The starting design was a 73-residue helical minibinder set against a phage major tail protein of the TP901-1 family, or possibly one domain of it. All structures and changes in binding described here were computed, and none was measured in an experiment.

Target sequence: MKLSELMKGYTIDANYEGWVTNDDYVFAIDTNPGGKTATTPADFVVVEMGIAGLDSNLNPITQDKTYIRAGQNTMKTGTQRSFSVTGDRYVGDEAQDYCLAHERKYGTGNKVVVNYLYFNILNGKGEKGQCSIIVNSDGSGNAGESSSINIEFKKQGKTPEEFEYSAS

Starting design: SNLREEVFEAQELAVAAGVSPLTYVRVMRHLRLAMKRVIEAREAGGASDDDRRFVRRRVREARRLIREWLRAQ

Predicted complex (target, then binder):
């Protein structure tokens, strides 16, 4: 499903005040290899069909140092944003078909880099960035065993930026 | 098994009904939990009666949210 189809006719309350759960977040990717120039939110596809889990992790990177007069200190040196998706293979879903295409399974570099959006639908706020599509399993398990798909989306390039959803 | 089909049918119903984004993500939370149990049961060699009840309860809740949204239109 295109993100524009999901959001059609919906007015976001940018001033929403209240509880938020992980149920209120949307994860979407574009289908443009190399994360090439700006796609509008309308060009993104929601990662949802057949998905059993979507884990969102910041994976902070830290370094502990002991200074003679200051003792042990912790320095944050980075963040490796990741998303992990598990589910069953549904042939015909645009997001799955793109991620599980030959070019994403066996490709490297820019062939597996896409733009992503991850935002709260209640206030329309979240992040945008680039990620590498990393297929760990494609659902092609042996006969008699069900196998799931497993796809990771790991930060690529610059630090993710703040994002506010707009229909344009 | 038919449990996976029940999960997909409920998702297709939400899409076909054109539910709001808020309703859709809440529907999909139930269906993800159902799908997780389907996959876990399959990896454990088959669905128990408890697994089947759990999946069907989640699908029922998802369908209830869709019906309530349709009623409010």
């Amino acid at each position: 499903m295109k993100l524009s189809e999901l959001m059609k006719g919906y007015t976001i309350d940018a001033n929403y005040e209240g509880w938020v759960t992980n149920d209120d977040y949307v994860f979407a990717i574009d289908t443009n290899p190399g994360g090439k120039t700006a796609t509008t939110p309308a060009d993104f596809v929601v990662v949802e069909m057949g998905i059993a889990g979507l884990d969102s992790n910041l994976n902070p990177i830290t370094q502990d140092k002991t200074y003679i007069r200051a003792g042990q200190n912790t320095m944050k040196t980075g963040t490796q944003r990741s998303f992990s998706v598990t589910g069953d293979r549904y042939v015909g879903d645009e997001a799955q078909d793109y991620c599980l295409a030959h070019e994403r399974k066996y490709g490297t570099g820019n062939k597996v880099v896409v733009n992503y959006l991850y935002f709260n639908i209640l206030n329309g706020k979240g992040e945008k960035g680039q990620c590498s599509i990393i297929v760990n399993s494609d659902g092609s398990g042996n006969a008699g065993e069900s196998s799931s798909i497993n796809i990771e989306f790991k930060k690529q390039g610059k630090t993710p930026e703040e994002f506010e959803y707009s229909a344009s | 098994s038919n449990l996976r089909e029940e999960v997909f049918e409920a998702q297709e119903l939400a899409v076909a009904a054109g539910v709001s984004p808020l309703t859709y993500v809440r529907v999909m939370r139930h269906l993800r939990l159902a799908m997780k149990r389907v996959i876990e049961a399959r990896e454990a060699g088959g669905a128990s009666d408890d697994d089947r009840r759990f999946v069907r309860r989640r699908v029922r809740e998802a369908r209830r949210l869709i019906r309530e949204w349709l009623r409010a239109q």

The binder's second helix made most of the interface. At one end, its P21, L22, Y24 and V25 covered a hydrophobic patch that included the target's M1, L6, M7, Y10, I121 and L122. In the middle, its R26, R29 and R32 formed salt bridges with the target's D24, D23 and E48, respectively. Farther along, the binder's M35, I39 and R42 gathered around the target's D88. From the first helix, R4 also paired with that aspartate, while F8 and Q11 rested against the target's M49.

Each trial made one or more substitutions in the parent sequence, meaning the best design up to that point, and was compared with it.

## Trial 1: R26F

R26F, in the second helix, made predicted binding far weaker. The arginine had formed a salt bridge with the target's D24, and with phenylalanine the model could no longer place the binder reliably. The lost charge pair need not have been the whole cause, since a bulky nonpolar ring may itself be a poor neighbour for an acidic surface. The substitution was dropped.

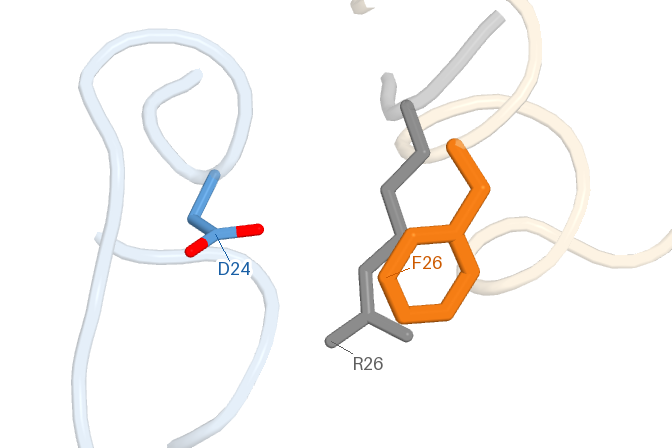
R26F beside the target's D24, with the old side chain in gray, the new one in orange and target residues in blue. Dashes in these pictures mark polar contacts in a single prediction; only those that persist from model to model count as bonds in the text.

## Trial 2: M28R

With M28R, also in the second helix, the design was far more likely to bind, by the model. Methionine had simply leaned against the target's E48. Arginine kept that contact, added a salt bridge to the same glutamate, and hydrogen-bonded to the backbone of the target's D23 and Y25. Its charged tip can donate hydrogen bonds in several directions, which probably suited a site lined with carbonyl and carboxylate oxygens.

Elsewhere, the binder's P21 reached the target's I121, and its R42 hydrogen-bonded to the backbone of the target's S146. This variant became the parent sequence.

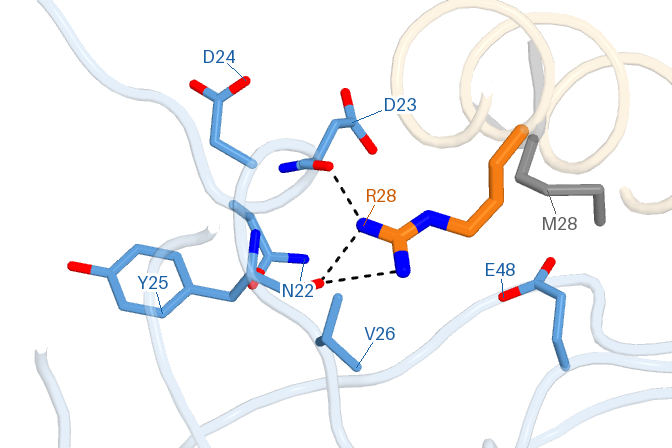
M28R among the target's N22, D23, D24, Y25, V26 and E48.

## Trial 3: R53E

Predicted binding was essentially unchanged by R53E, in the third helix. Neither the arginine nor the glutamate made lasting contact with the target, which plausibly explains why even a charge reversal mattered so little. The parent sequence kept R53.

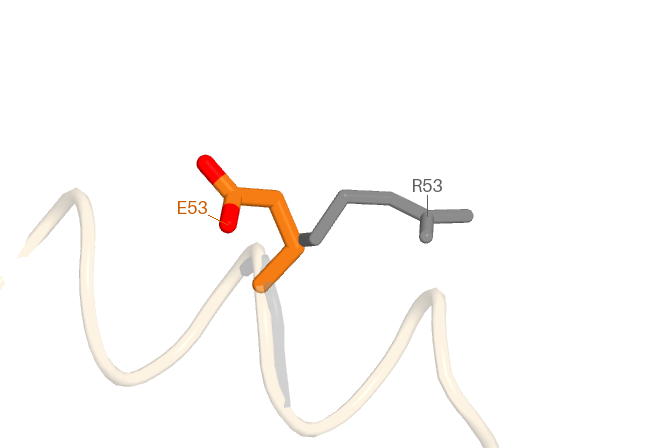
R53E, with no target residue near enough to be drawn.

## Trial 4: L22A

L22A, near the start of the second helix, weakened predicted binding. Leucine had lain against the ring of the target's Y10, whereas alanine only grazed it. The shorter side chain probably left part of the hydrophobic patch uncovered, and a new contact between the binder's R28 and the target's D23 did not make up the difference. Leucine stayed.

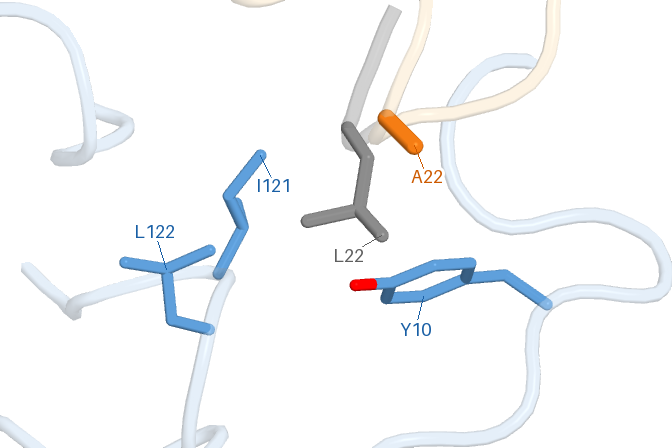
L22A near the target's Y10, I121 and L122.

## Trial 5: P21V, V25T, R28K and I39F

Together, P21V, V25T, R28K and I39F left the design much less likely to bind, by the model, and no dependable complex emerged. All four lay on the binding face of the second helix. P21 had nestled in the hydrophobic patch, V25 had touched the target's D23, D24 and I121, and I39 had sat against the target's G87 and D88.

Lysine kept the charge of R28 but could hardly be expected to copy its spread of hydrogen bonds. Threonine added polarity at the edge of the patch, and phenylalanine added bulk near the target's backbone. No single substitution could be blamed, and none was kept.

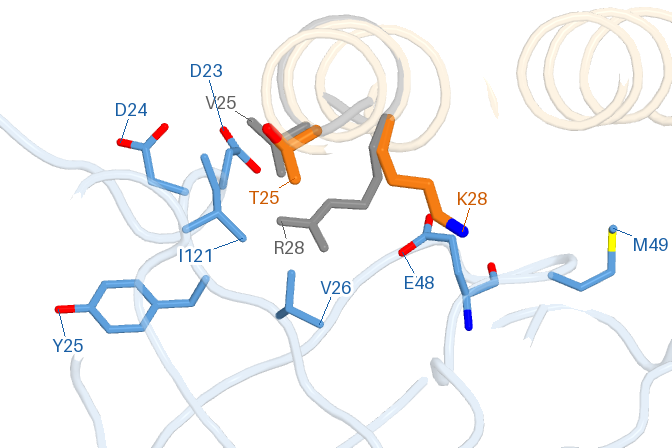
R28K and V25T, laid onto the parent sequence's pose, with the target's D23, D24, Y25, V26, E48, M49 and I121.

## Trial 6: F8W, Q11P, V25I and R29L

The combination of F8W, Q11P, V25I and R29L gave much weaker predicted binding. In the parent sequence, F8 had touched the target's M49 and Y90, Q11 had also touched M49, and V25 and R29 had both met the target's D23. The variant had no trustworthy pose to compare. Proline could have disrupted the first helix, and leucine could not sustain the salt bridge from position 29 to D23, but these effects were not separated from those of the larger side chains at 8 and 25. The set was discarded.

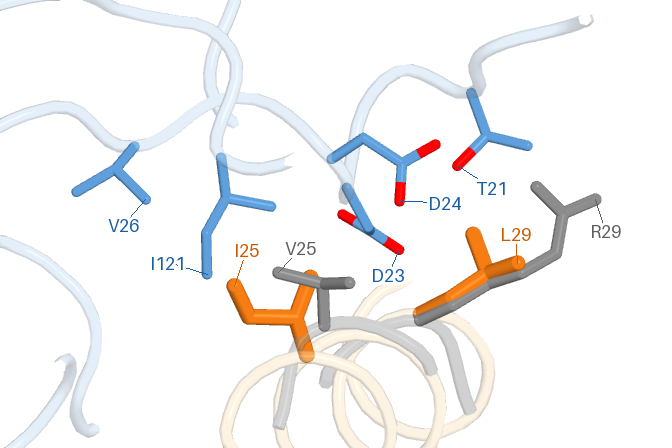
V25I and R29L near the target's T21, D23, D24, V26 and I121.

## Trial 7: H30L

H30L, midway along the second helix, sharply weakened predicted binding. The histidine had no persistent contact with the target, yet the leucine variant could not be docked with any certainty. The contacts did not explain this result, though an effect on the binder's own fold was possible. H30 was retained.

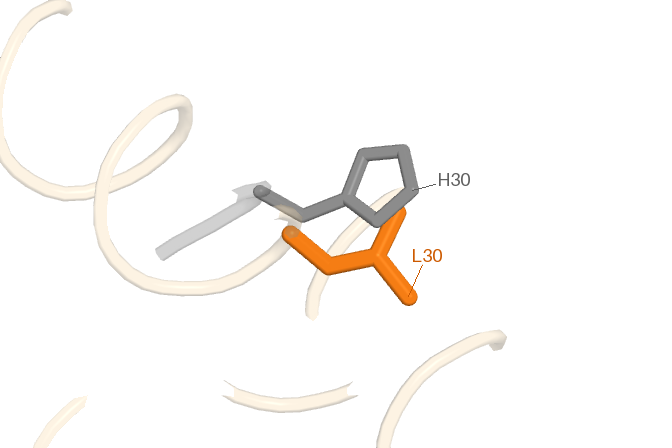
H30L, with no target residue within drawing range.

## Trial 8: I39K

By the model, I39K made the design far less likely to bind. Isoleucine, late in the second helix, had fitted against the target's G87 and D88, and with lysine the binder's placement became uncertain. A positive charge near an aspartate might look attractive, but the binder's R4 and R42 already paired with D88. The site probably favored a compact hydrophobic side chain over another long, charged one, and I39 remained.

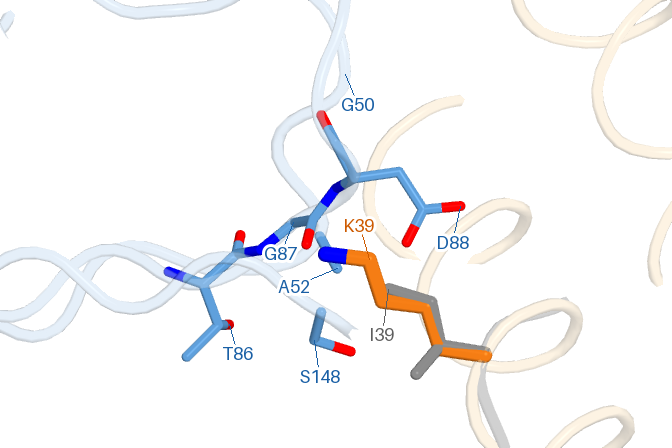
I39K, laid onto the parent sequence's pose, with the target's G50, A52, T86, G87, D88 and S148.

## Trial 9: S20D

Predicted binding became stronger with S20D, in the loop leading into the second helix. Serine had made no regular contact with the target, and aspartate only brushed the target's Y10, so direct contact explained little. Aspartate is good at capping the start of a helix, where it can accept hydrogen bonds from exposed backbone amides and complement the helix dipole. It may therefore have steadied the turn carrying the binder's P21 and L22. D20 joined R28 in the parent sequence.

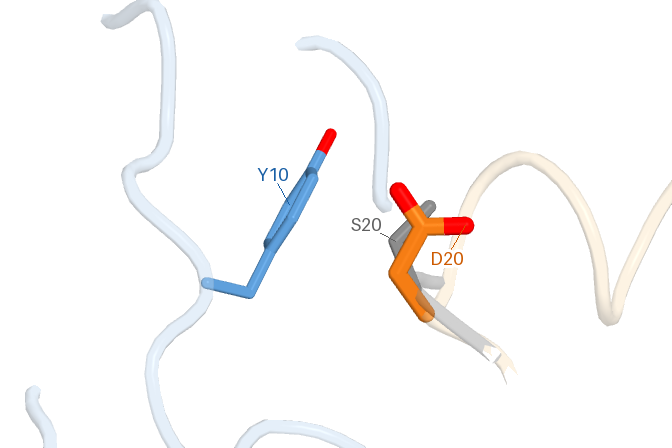
S20D beside the target's Y10.

## Trial 10: P21L

P21L, at the start of the second helix, produced far weaker predicted binding. Proline had fitted among the target's L6, M7, Y10 and I121, while leucine yielded no credible bound arrangement. Hydrophobicity alone was apparently not enough. Proline's small, rigid ring may both match this site and favor the first turn of the helix, and it was left in place.

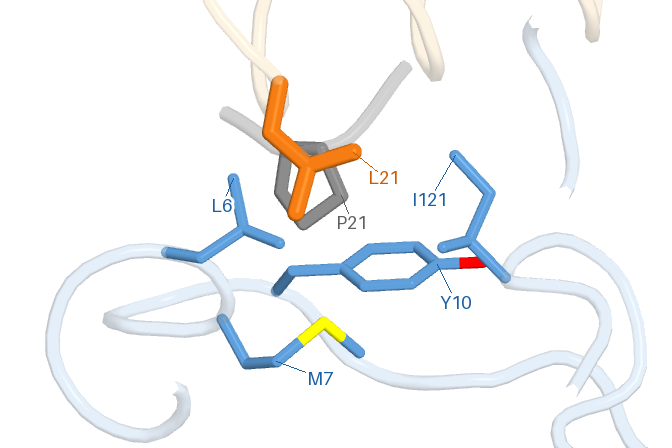
P21L among the target's L6, M7, Y10 and I121.

## Trial 11: Q11I, R28S, R29L and M35L

A variant carrying Q11I, R28S, R29L and M35L was far less likely to bind, by the model, and its position on the target was unresolved. The substitutions removed the side chains behind Q11's hydrogen bond to the backbone of the target's G50, R28's backbone hydrogen bonds, and the salt bridges from R28 and R29 to the target's E48 and D23. They also put a branched side chain where M35 had stretched across the target's G50, I51, A52 and D88. Losing so much polar pairing was a plausible cause, although the individual effects were unknown. Nothing was carried forward.

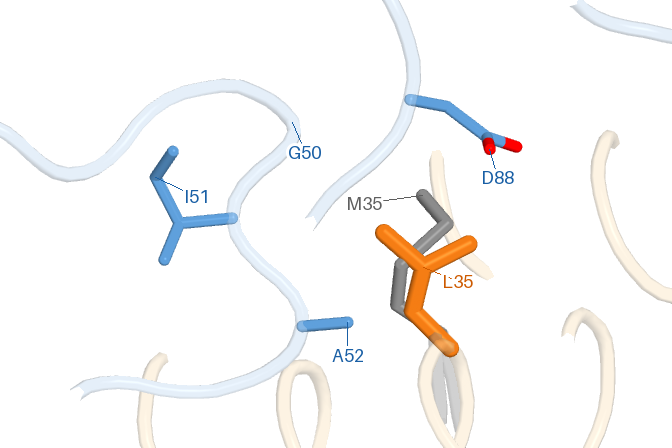
M35L near the target's G50, I51, A52 and D88.

## Trial 12: D20L

Substituting the loop residue with D20L weakened predicted binding greatly. Where aspartate had just skimmed the target's Y10, leucine settled against both G9 and Y10. The binder's Y24 also gained a hydrogen bond to the target's E48, and its R28 touched the target's D23, but its P21 lost contact with the target's L6.

Added contact thus did not mean a better design. Serine and aspartate can both cap a helix and leucine cannot, suggesting that position 20 mattered mainly for setting up its neighbours. The parent sequence kept D20.

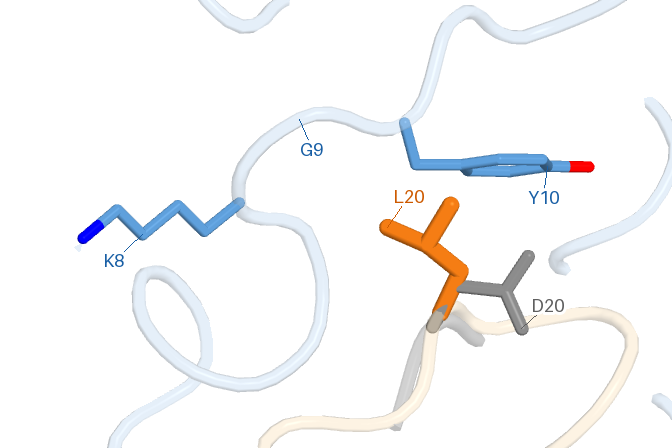
D20L beside the target's K8, G9 and Y10.

## Trial 13: L22A, R28Q, R29S and E43Y

Predicted binding was much weaker when L22A, R28Q, R29S and E43Y were made together, and the model found no convincing complex. L22 had covered the target's Y10 and I121, R28 and R29 had paired with the target's E48 and D23, and E43 had only lightly met the target's S146 and S148. L22A had already been unfavorable alone, and removing two positive charges from an acidic region probably added to the cost. The part played by E43Y could not be judged, and all four were dropped.

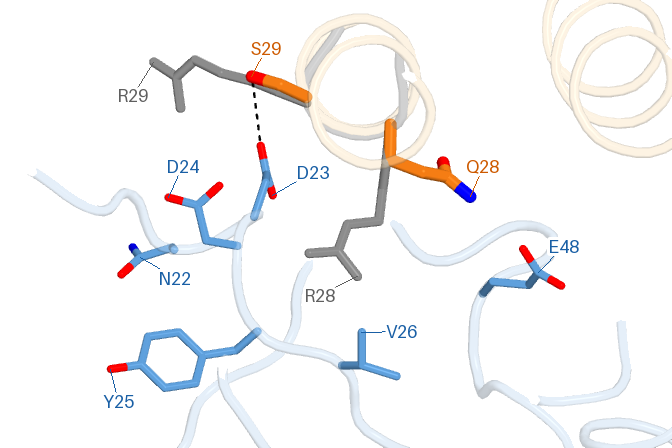
R28Q and R29S near the target's N22, D23, D24, Y25, V26 and E48.

## Trial 14: Q11R, Y24F, R26Q and R58K

Q11R, Y24F, R26Q and R58K together strengthened predicted binding. At position 11 in the first helix, arginine kept the contact with the target's M49 and exchanged a hydrogen bond to the backbone of G50 for a salt bridge with E48. F24 touched the target's M1, L6 and E48 just as tyrosine had, suggesting that the hydroxyl was dispensable.

Positions 26 and 58 made no sustained target contact before or after, so R26 had by then lost its original salt bridge. Nearby, the binder's R32 gained contact with the target's I51, while its E12 let go of the target's Y90. The new charge pair was an appealing explanation, but this trial could not isolate it. All four substitutions entered the parent sequence.

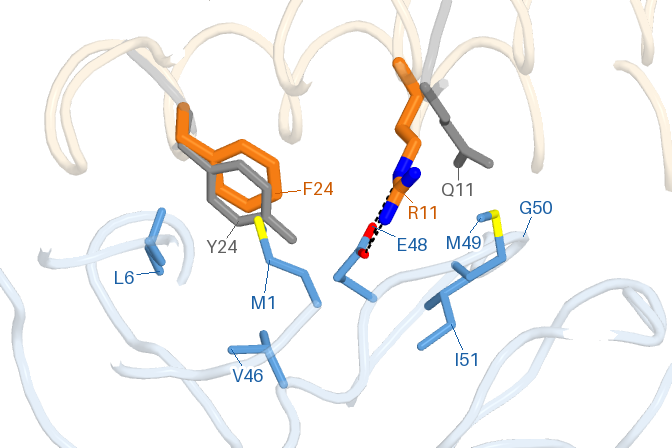
Y24F and Q11R with the target's M1, L6, V46, E48, M49, G50 and I51.

## Trial 15: R42Y

R42Y, toward the far end of the second helix, left the design much less likely to bind, by the model. Arginine had formed a salt bridge with the target's D88 and a hydrogen bond to the backbone of S146. Tyrosine made neither and lay against the target's E145 instead. At the opposite end of the helix, the binder's P21 lost the target's I121, hinting that R42 helped hold the whole helix in position. R42 was kept.

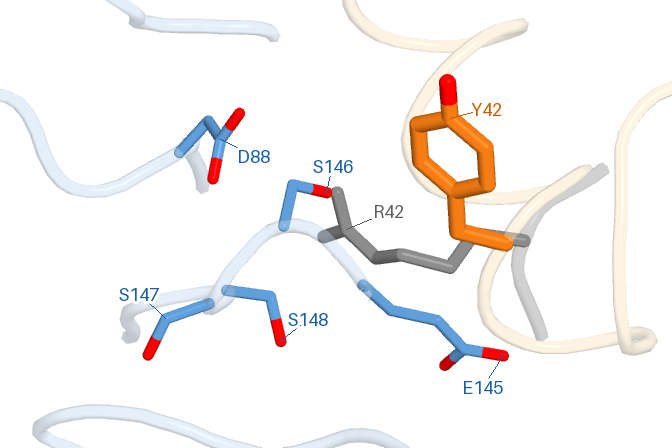
R42Y near the target's D88, E145, S146, S147 and S148.

## Trial 16: R11N

With R11N in the first helix, predicted binding was weaker. Asparagine still touched the target's M49 but, being short and neutral, gave up the salt bridge to E48. The binder's R28 resumed its pairing with that glutamate, and its V25 touched the target's D24, without offsetting the loss. This supported a contribution from R11 to the earlier gain, although asparagine was not the original glutamine. R11 stayed.

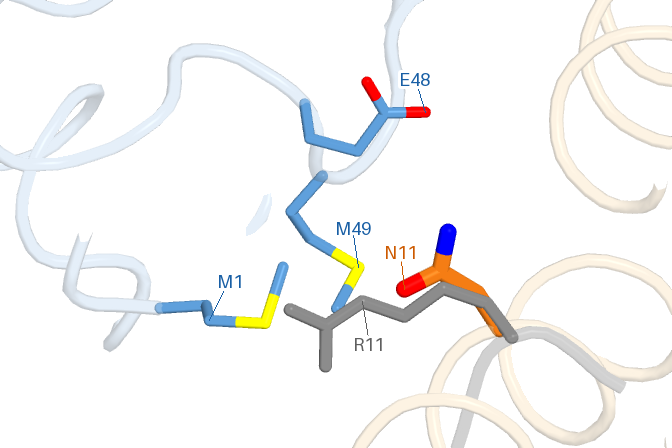
R11N near the target's M1, E48 and M49.

## What the target wants from a binder

The best design overall came from trial 14 and carried Q11R, S20D, Y24F, R26Q, M28R and R58K. Its predicted binding was far stronger than that of the starting design, and its interface was modelled with confidence.

Final design: SNLREEVFEARELAVAAGVDPLTFVQVRRHLRLAMKRVIEAREAGGASDDDRRFVRRKVREARRLIREWLRAQ

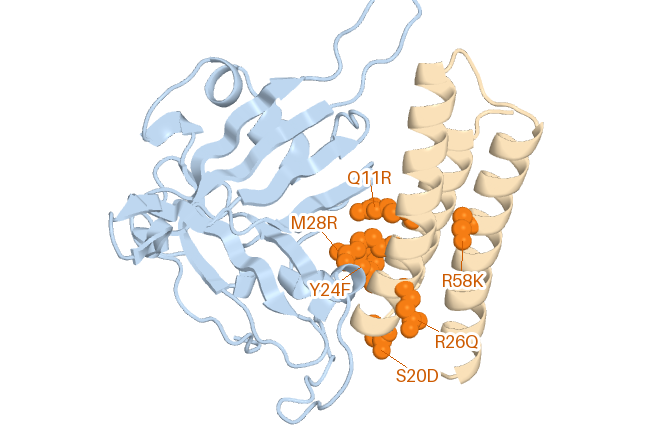
The whole final complex, with the target in pale blue, the binder in pale orange and the side chains that differ from the start as orange spheres.

The predictions favored a binder with well-fitted nonpolar side chains and carefully placed arginines. Over the target's hydrophobic patch, they favored proline at binder position 21 and leucine at 22, preceded by aspartate at 20, probably as a helix cap. An aromatic ring at 24, along with F8, V15, V25 and M35, supplied further nonpolar contact, though these were not tested singly. Position 39 did best with isoleucine against the target's G87 and D88.

For the target's polar surface, the predictions favored arginine at binder position 28 to reach the backbone of D23 and Y25, at 11 to pair with E48, and at 42 to engage D88 and S146. The binder's R29 and R4 added salt bridges to the target's D23 and D88, but their separate contributions remained untested.

The predictions argued against shrinking L22, enlarging P21, putting lysine at 39 or leucine at 20, and replacing the arginines at 11, 28 and 42 with neutral residues. They also disfavored phenylalanine at 26 and leucine at 30, a reminder that a position with little lasting contact is not necessarily free to change.